Q: The target is a cupin type-2 domain-containing protein: MDIHVSGSRPTRRAPKENFTGTVLQDPINMAPAPARLNASRVSFEPGARTAWHTHPLGQTLYVISGIGRVQAKGGPIREIRPGDVVWIPPNEKHWHGASPSNSMTHIAMQEALDGVYSTWMEHVTDEEYNGKVG

The starting nanobody, numbered sequentially like the target, is: EVQLVESGGGLVQPGGSLRLSCAASGFDDGGILDIGWVRRAPGKGEELVAYINTFYDHTDYADSVKGRFTISADISKNTAYLQMNSLRVEDTAVYYCAKSVGLGTPRFDHWGQGTLVTVSS

Predicted complex (target, then binder):
Amino acid sequence: MDIHVSGSRPTRRAPKENFTGTVLQDPINMAPAPARLNASRVSFEPGARTAWHTHPLGQTLYVISGIGRVQAKGGPIREIRPGDVVWIPPNEKHWHGASPSNSMTHIAMQEALDGVYSTWMEHVTDEEYNGKVG
Amino acid sequence: EVQLVESGGGLVQPGGSLRLSCAASGFDDGGILDIGWVRRAPGKGEELVAYINTFYDHTDYADSVKGRFTISADISKNTAYLQMNSLRVEDTAVYYCAKSVGLGTPRFDHWGQGTLVTVSS
């Protein structure tokens, strides 16, 4: 049994290649083989968000604080709040991030398939981000 | 652009040791390394021998090298290391440093030129 003491591992600034705005990532766990789960805590400044992307085995988000946004391609933007759980099915193109005026922090959990847990696509434009909330 | 430069290969006797280095540059991962060592022997496929992810503090090893090889990193030098002890003739290969473009299980998009390790009497 291993305990990773809070502060013993680094915070990562998420790469601008796959994120818009300031996004911070903190490690939770990367399970040793043969398990495939990894998890991180992700903090978004207001207006910050991921690019459009997919997960081959899906993704679970658990909102810790703030007010967030999530959208599946072709669907409405949905607001998410602390305690909400978001299930994104395998290969569903989506994005997530903070609301325009409030930050957001969530846990993200996904499994790798053959060494891949995400396929990153185009950035979410300001027009898309500011679309109608459903 | 991502550049990976391996060093430390050479000729060594069975039972000897070598330390490989992989100096990485040309990316901004916020002070983390996500690096694997992959080897190719003549007439054989690729084998991921060791993997390190400094964001999760995670290492993994092929069964063929467990207990003999140790992967580590010096984040301040943006460099990963492979300490190879108790070397065997079967460890003879070209060793490549490889970098993943994302956080997670090792899938590599960027490769170094390779460094030759020869284990022989």

A: All structures and outcomes here are computed predictions, untested by experiment.

Q: Might the mutant with Ile32→Glu in CDR1 and Tyr56→Phe in CDR2 be expected to bind more poorly?

A: Yes, poorer binding is expected, so the starting nanobody remains the template. Glu32 trades packing against target Arg12 for a salt bridge, but binder Asp29 and Leu103 lose hold of that arginine. Phe56 still rests on target Pro27, Asn29 and Met30 but lacks the hydroxyl that bonds to the Ala39 backbone. Either replacement could be responsible.

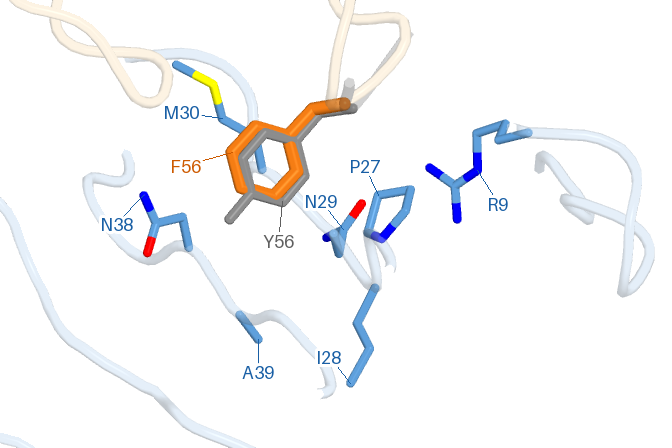
Tyr56→Phe is shown near target Pro27, Met30 and Ala39, with the old side chain gray, the new one orange and target residues blue. These views use one predicted model apiece and draw its polar contacts as dashes; the description keeps to bonds found in a majority of the models.

Q: Is predicted binding lost with Val101→Asn and Thr105→Ser in CDR3?

A: No, it's gained, and this mutant becomes the template. Position 101 has no stable contact before or after. Thr105 only grazes the target, whereas Ser105 packs against target Val116 and forms a backbone hydrogen bond with Ser118. Shedding a methyl group may let the loop settle closer, though the two effects cannot be separated.

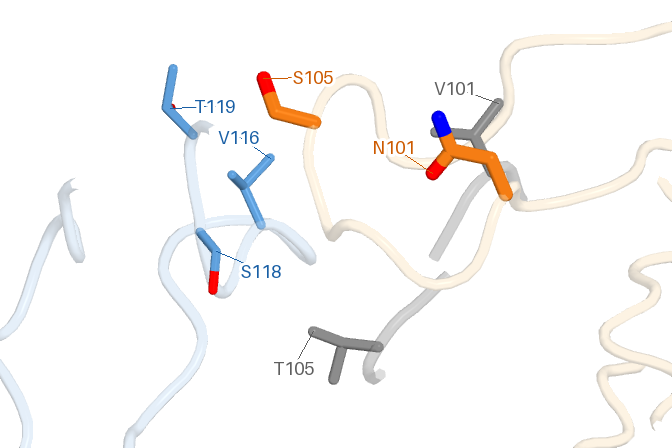
Thr105→Ser and Val101→Asn appear with target Val116, Ser118 and Thr119, the old binder overlaid on the new pose.

Q: Do Asp57→Met in CDR2 and Ser105→Leu weaken or strengthen the grip?

A: They weaken the predicted grip. Met57 lies against target Arg9 as aspartate does, but without the complementary charge. Leu105 loses serine's contacts with target Val116 and Ser118, and the nanobody shifts, perhaps because leucine is too bulky there.

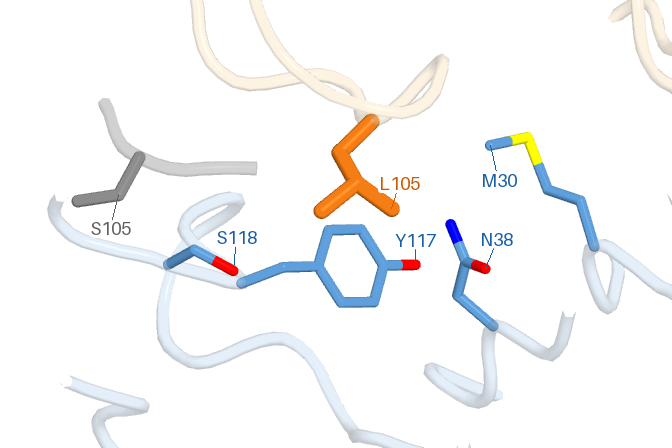
Ser105→Leu appears with target Met30, Tyr117 and Ser118, the old binder overlaid on the new pose.

Q: Evaluate Asp29→Glu with Ile32→Leu, both in CDR1: better binder, worse binder, or equivalent?

A: A worse binder, as modelled. The longer Glu29 reaches target Pro15, but Leu32 only brushes target Arg12, where isoleucine packs. The pose moves, and binder Tyr56 and His58 lose hydrogen bonds to target Arg9 and Met30. Both replacements conserve charge, which suggests that shape matters in this loop.

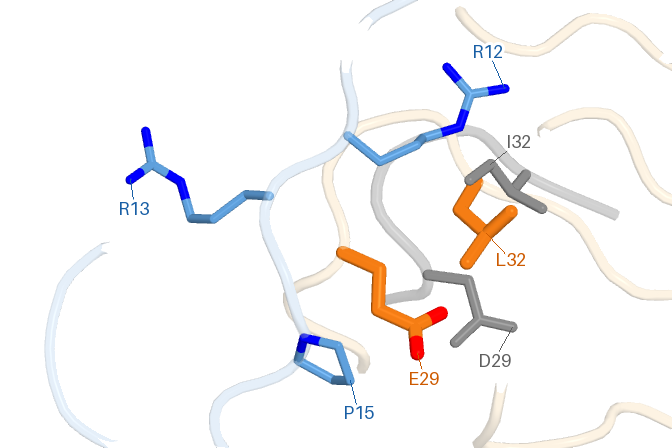
Asp29→Glu and Ile32→Leu are drawn with target Arg12, Arg13 and Pro15.

Q: Choose one label for Tyr51→Asp in CDR2 with Arg107→Ser in CDR3: beneficial, detrimental, or neutral.

A: Detrimental, by prediction. Position 51 gives up a glancing contact with target Met30, and the short Ser107 loses arginine's packing against target Gly115. Binder Ser105 also loses its backbone bond to target Ser118, so Arg107 may help seat CDR3.

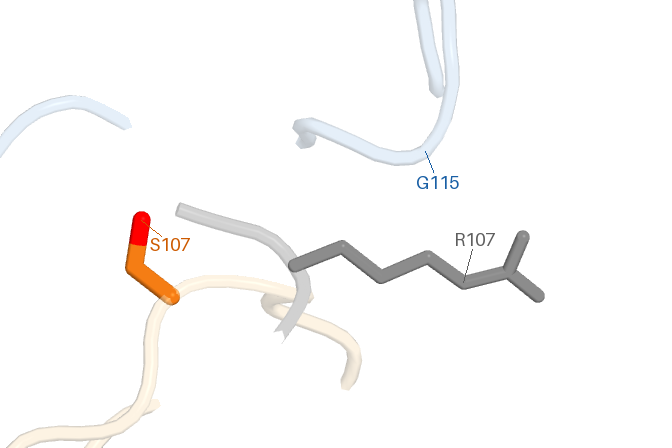
Arg107→Ser is shown with target Gly115.

Q: Claim: the Tyr56→Thr mutant and the template bind about equally. True or false?

A: False; it is predicted to bind far worse. Tyr56 spreads across target Pro27, Asn29, Met30 and Asn38, a patch of strands that threonine is probably too small to cover. The mutant cannot be placed reliably on the target, so its contacts are unknown.

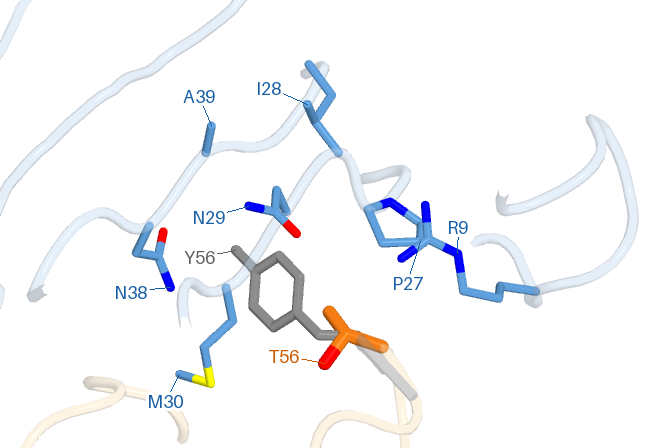
Tyr56→Thr is laid onto the template's pose beside target Pro27, Asn29, Met30 and Asn38.

Q: Might Arg107→Glu alone be expected to make binding poorer?

A: Yes, poorer binding is expected. Glu107 packs against target Val116 instead of Gly115, and binder Ser105 again loses its bond to target Ser118, although new hydrogen bonds form elsewhere. As with the serine mutant, the missing feature may be arginine's reach or its positive charge.

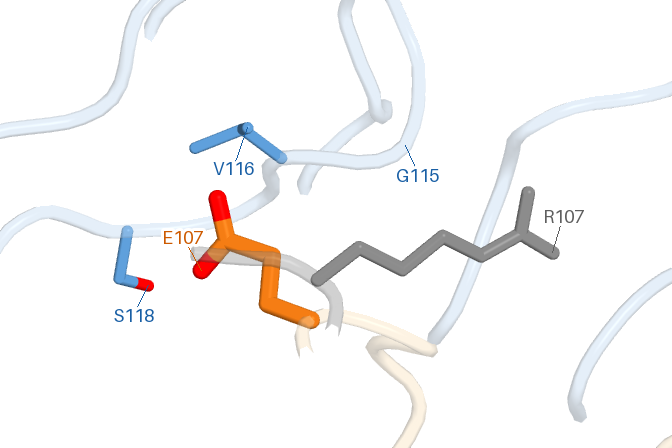
Arg107→Glu is drawn with target Gly115, Val116 and Ser118.

Q: Is binding lost with Gly102→Asp in CDR3?

A: No, a gain is predicted, and Asp102 joins the template. Glycine has no lasting contact, while aspartate packs against target Tyr117 and Ser118 and hydrogen-bonds to their backbone. A carboxylate is a good partner for backbone NH groups, which plausibly suits this target loop. Binder Asp29 also regains its salt bridge with target Arg12.

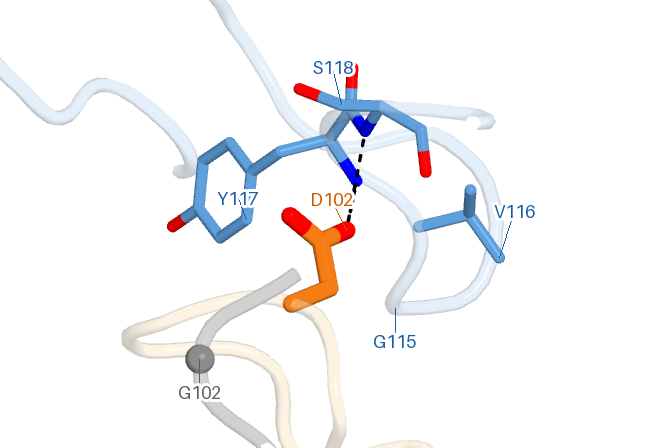
Gly102→Asp is shown beside the target loop from Gly115 to Ser118.

Q: Does Tyr56→Phe, now on its own, weaken or strengthen the grip?

A: Neither; the modelled grip is essentially unchanged, and the template keeps tyrosine. Hydrogen bonds to target Arg9 and Ala39 disappear, but the ring still covers Pro27, Asn29 and Met30 and adds Asn38. Set beside threonine, this suggests that the ring matters more than the hydroxyl.

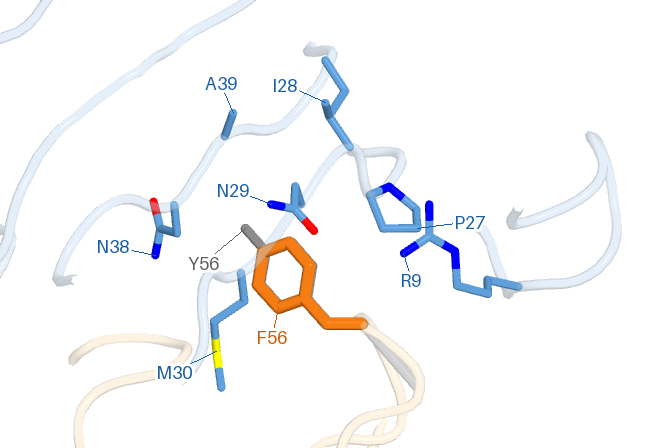
Tyr56→Phe appears among target Pro27, Asn29, Met30, Asn38 and Ala39.

Q: Evaluate Ile32→Leu with Asp102→Trp: better, worse, or equivalent?

A: Far worse, in the prediction. Leu32 keeps contact with target Arg12 and adds Pro10. Trp102 leans on target Trp120 but forfeits aspartate's bonds to the backbone of Tyr117 and Ser118. Added bulk seems a poor substitute for those bonds, although leucine may share the blame.

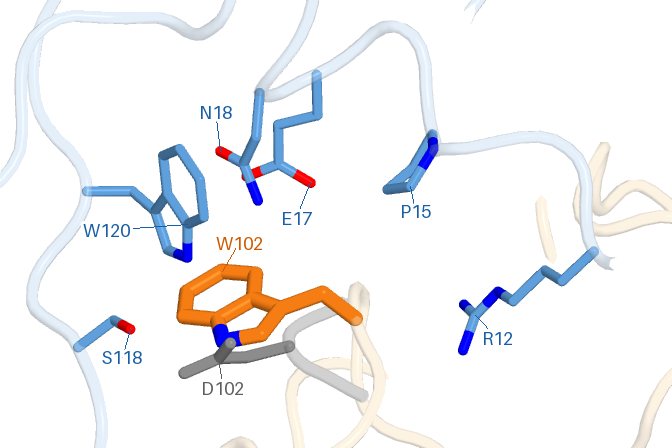
Asp102→Trp appears with target Ser118 and Trp120, the old binder overlaid on the new pose.

Q: Which label fits Ile32→Val with Tyr51→His: beneficial, detrimental, or neutral?

A: Beneficial, as computed, and both enter the template. Val32, branched near the backbone like isoleucine but smaller, keeps target Arg12 and adds Pro10. His51 has no steady contact, where tyrosine skims target Met30. Binder Asp29 exchanges its salt bridge for a backbone bond to target Arg13. These mixed changes do not show which replacement helps.

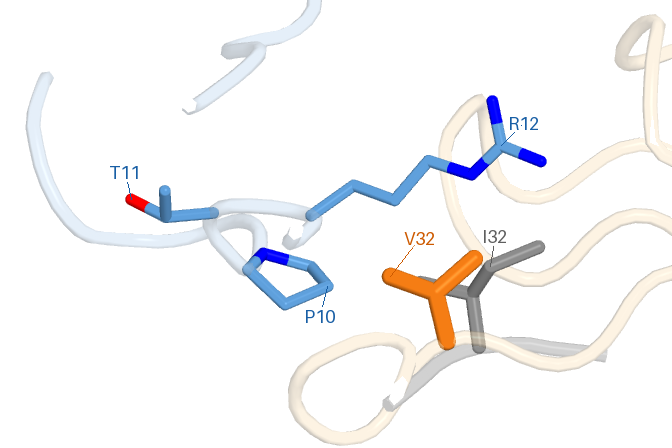
Ile32→Val is drawn with target Pro10, Thr11 and Arg12.

Q: Claim: Asp29→Gln with Gly30→Ser in CDR1 leaves binding about equal. True or false?

A: False; predicted binding is far worse. Gln29 loses the backbone bond to target Arg13, and Ser30, like glycine, hardly meets the target. Binder Asp28 also loses its salt bridge to that arginine. Removing a negative charge and a flexible glycine may unsettle CDR1 beside this basic stretch.

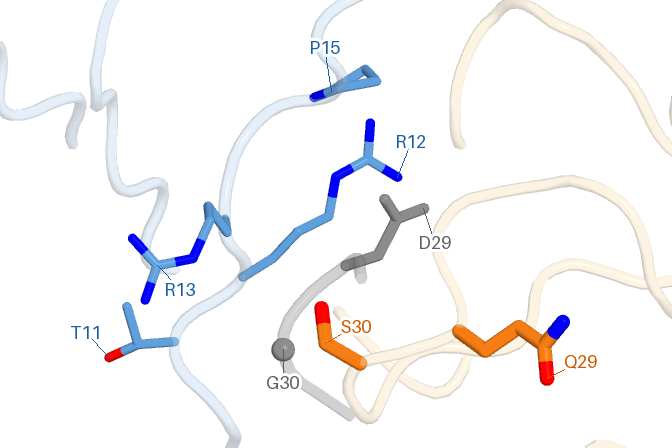
Asp29→Gln and Gly30→Ser are shown with target Thr11, Arg12, Arg13 and Pro15.

Q: Might the CDR3 mutant Leu103→Gly be expected to bind more poorly?

A: Yes, much poorer binding is expected. Leucine packs against target Arg12, while glycine, with no side chain, merely grazes Met30 and Tyr117. Binder Asp28 and Asp29 also let go of target Arg13, so Leu103 may support the fit along both arginines.

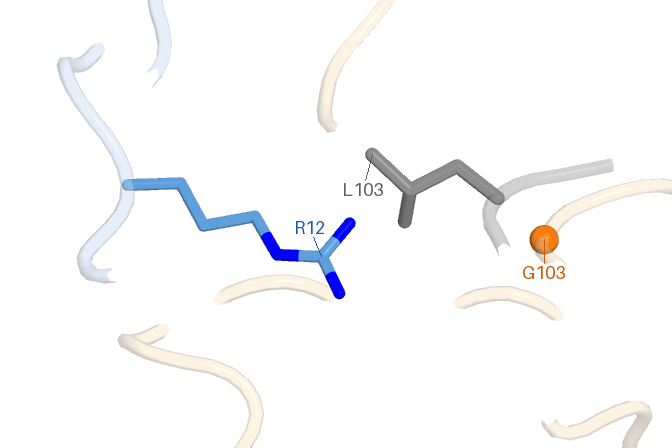
Leu103→Gly is shown with target Arg12.

Q: Is binding lost with Phe55→Lys in CDR2?

A: Yes, predicted binding declines sharply. Phe55 nestles among target Arg12, Gln25, Asp26, Pro27 and Ser40. Lysine lacks the flat ring and would bring a positive charge near that arginine. Either could hurt, but no dependable pose emerges for the mutant.

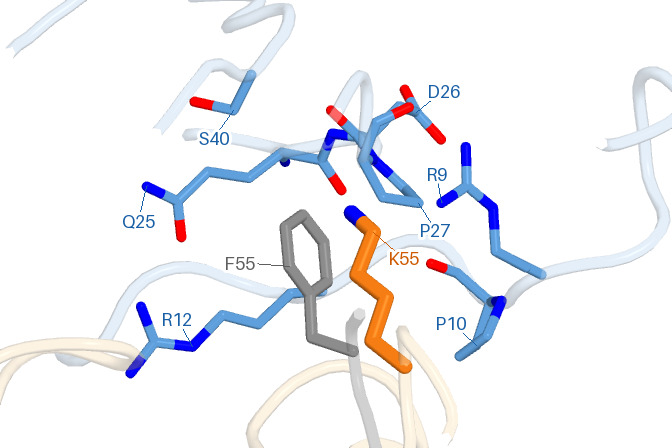
Phe55→Lys is laid onto the template's pose among target Arg12, Gln25, Asp26, Pro27 and Ser40.

Q: Does Tyr56→Trp weaken or strengthen the grip?

A: Neither; the computed grip is about the same, and tyrosine stays. Tryptophan covers the same target patch, keeps the bond to the Ala39 backbone and adds one to that of Asn29. All three aromatic side chains appear to serve, and the extra bond brings no evident benefit.

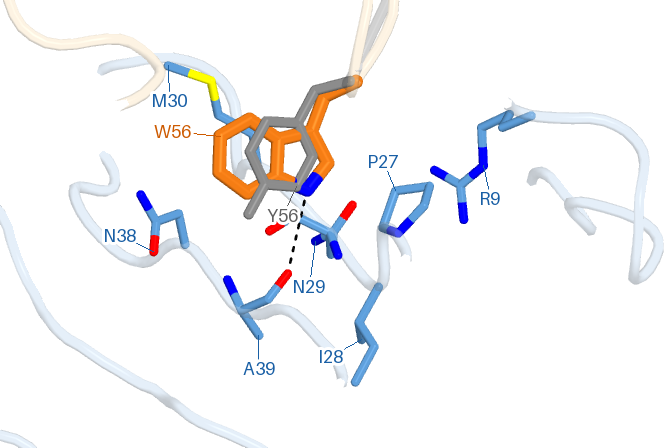
Tyr56→Trp appears among target Pro27, Asn29, Met30, Asn38 and Ala39.

Q: Evaluate Pro106→Ile in CDR3: better binder, worse binder, or equivalent?

A: A better binder is predicted, and it becomes the template. Both residues pack against target Gly115, but isoleucine adds a backbone hydrogen bond to it, plausibly because it has the NH that proline lacks. Binder Asp29 and Gly30 also recover their bonds to target Arg12 and Arg13.

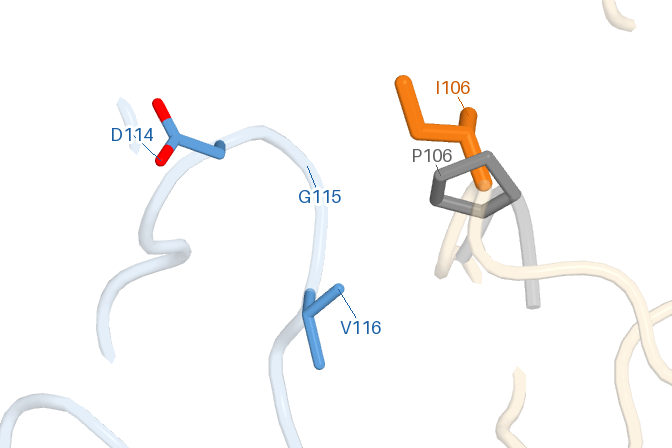
Pro106→Ile is drawn with target Asp114, Gly115 and Val116.

Q: Choose a label for Leu103→Gln with Ser105→Gln: beneficial, detrimental, or neutral.

A: Strongly detrimental, as modelled. Gln103 adds a hydrogen bond to target Arg12, and Gln105 keeps serine's bond to target Tyr117 while reaching Val116 and Ser118. However, binder Asp28, Asp29 and Gly30 all lose their bonds to target Arg12 and Arg13. The local gains seem to come at CDR1's expense.

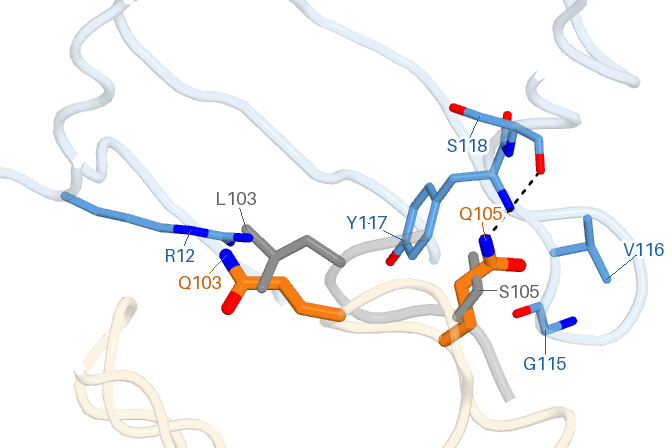
Leu103→Gln and Ser105→Gln appear with target Arg12, Val116, Tyr117 and Ser118.

Q: Claim: the CDR3 mutant Gly104→Ile and the template bind about equally. True or false?

A: False; it is predicted to bind far worse. Isoleucine presses against target Met30 and Tyr117, which glycine only brushes, yet the same three CDR1 bonds disappear. A bulky side chain here may reshape CDR3 or lever CDR1 away.

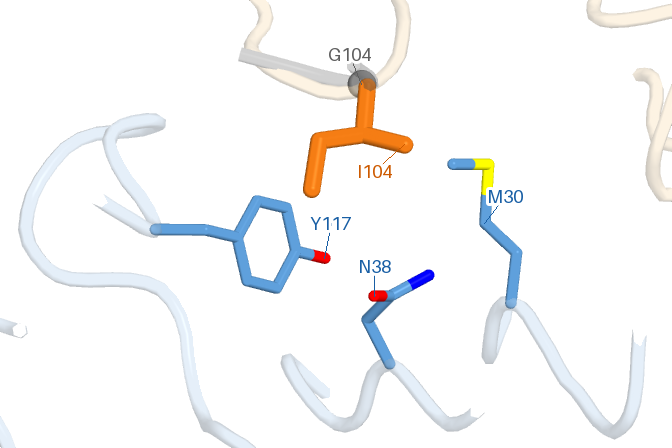
Gly104→Ile is shown with target Met30, Asn38 and Tyr117.

Q: Which design ranks best overall?

A: The template carrying Ile32→Val, Tyr51→His, Val101→Asn, Gly102→Asp, Thr105→Ser and Pro106→Ile. It is predicted to bind far better than the start, with a confidently modelled interface. Its sequence is: EVQLVESGGGLVQPGGSLRLSCAASGFDDGGVLDIGWVRRAPGKGEELVAHINTFYDHTDYADSVKGRFTISADISKNTAYLQMNSLRVEDTAVYYCAKSNDLGSIRFDHWGQGTLVTVSS

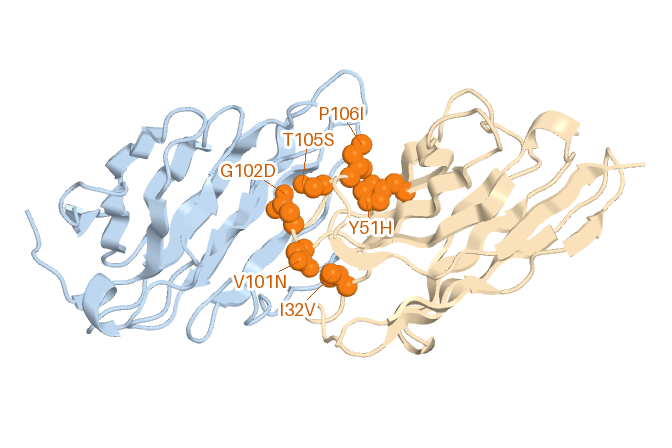
The final complex shows the target in pale blue and the binder in pale orange, with side chains that differ from the start as orange spheres.

Q: What does this target want from a binder?

A: The predictions favor two aromatic side chains in CDR2 against the target's strands: Phe55, and tyrosine, phenylalanine or tryptophan at 56. Facing target Arg12 and Arg13, they favor acidic Asp28 and Asp29 and flexible Gly30 on the binder, with nonpolar Val32 and Leu103 for packing.

Along the target from Gly115 to Trp120, they favor hydrogen bonds from CDR3: a carboxylate at 102, a small serine at 105, an available backbone NH at 106 and arginine at 107. Binder Asn101 reaches target Glu17 and Asn18 in the final complex, though it, Val32, His51 and Ser105 all arrive in pairs, leaving their individual worth uncertain.

The changes to avoid, by these predictions, are removing either aromatic ring, stripping the side chain from 103, adding bulk at 104 and reversing the charge at 107. New local contacts appear to be a poor trade when CDR1 loses its hold on the target's arginines.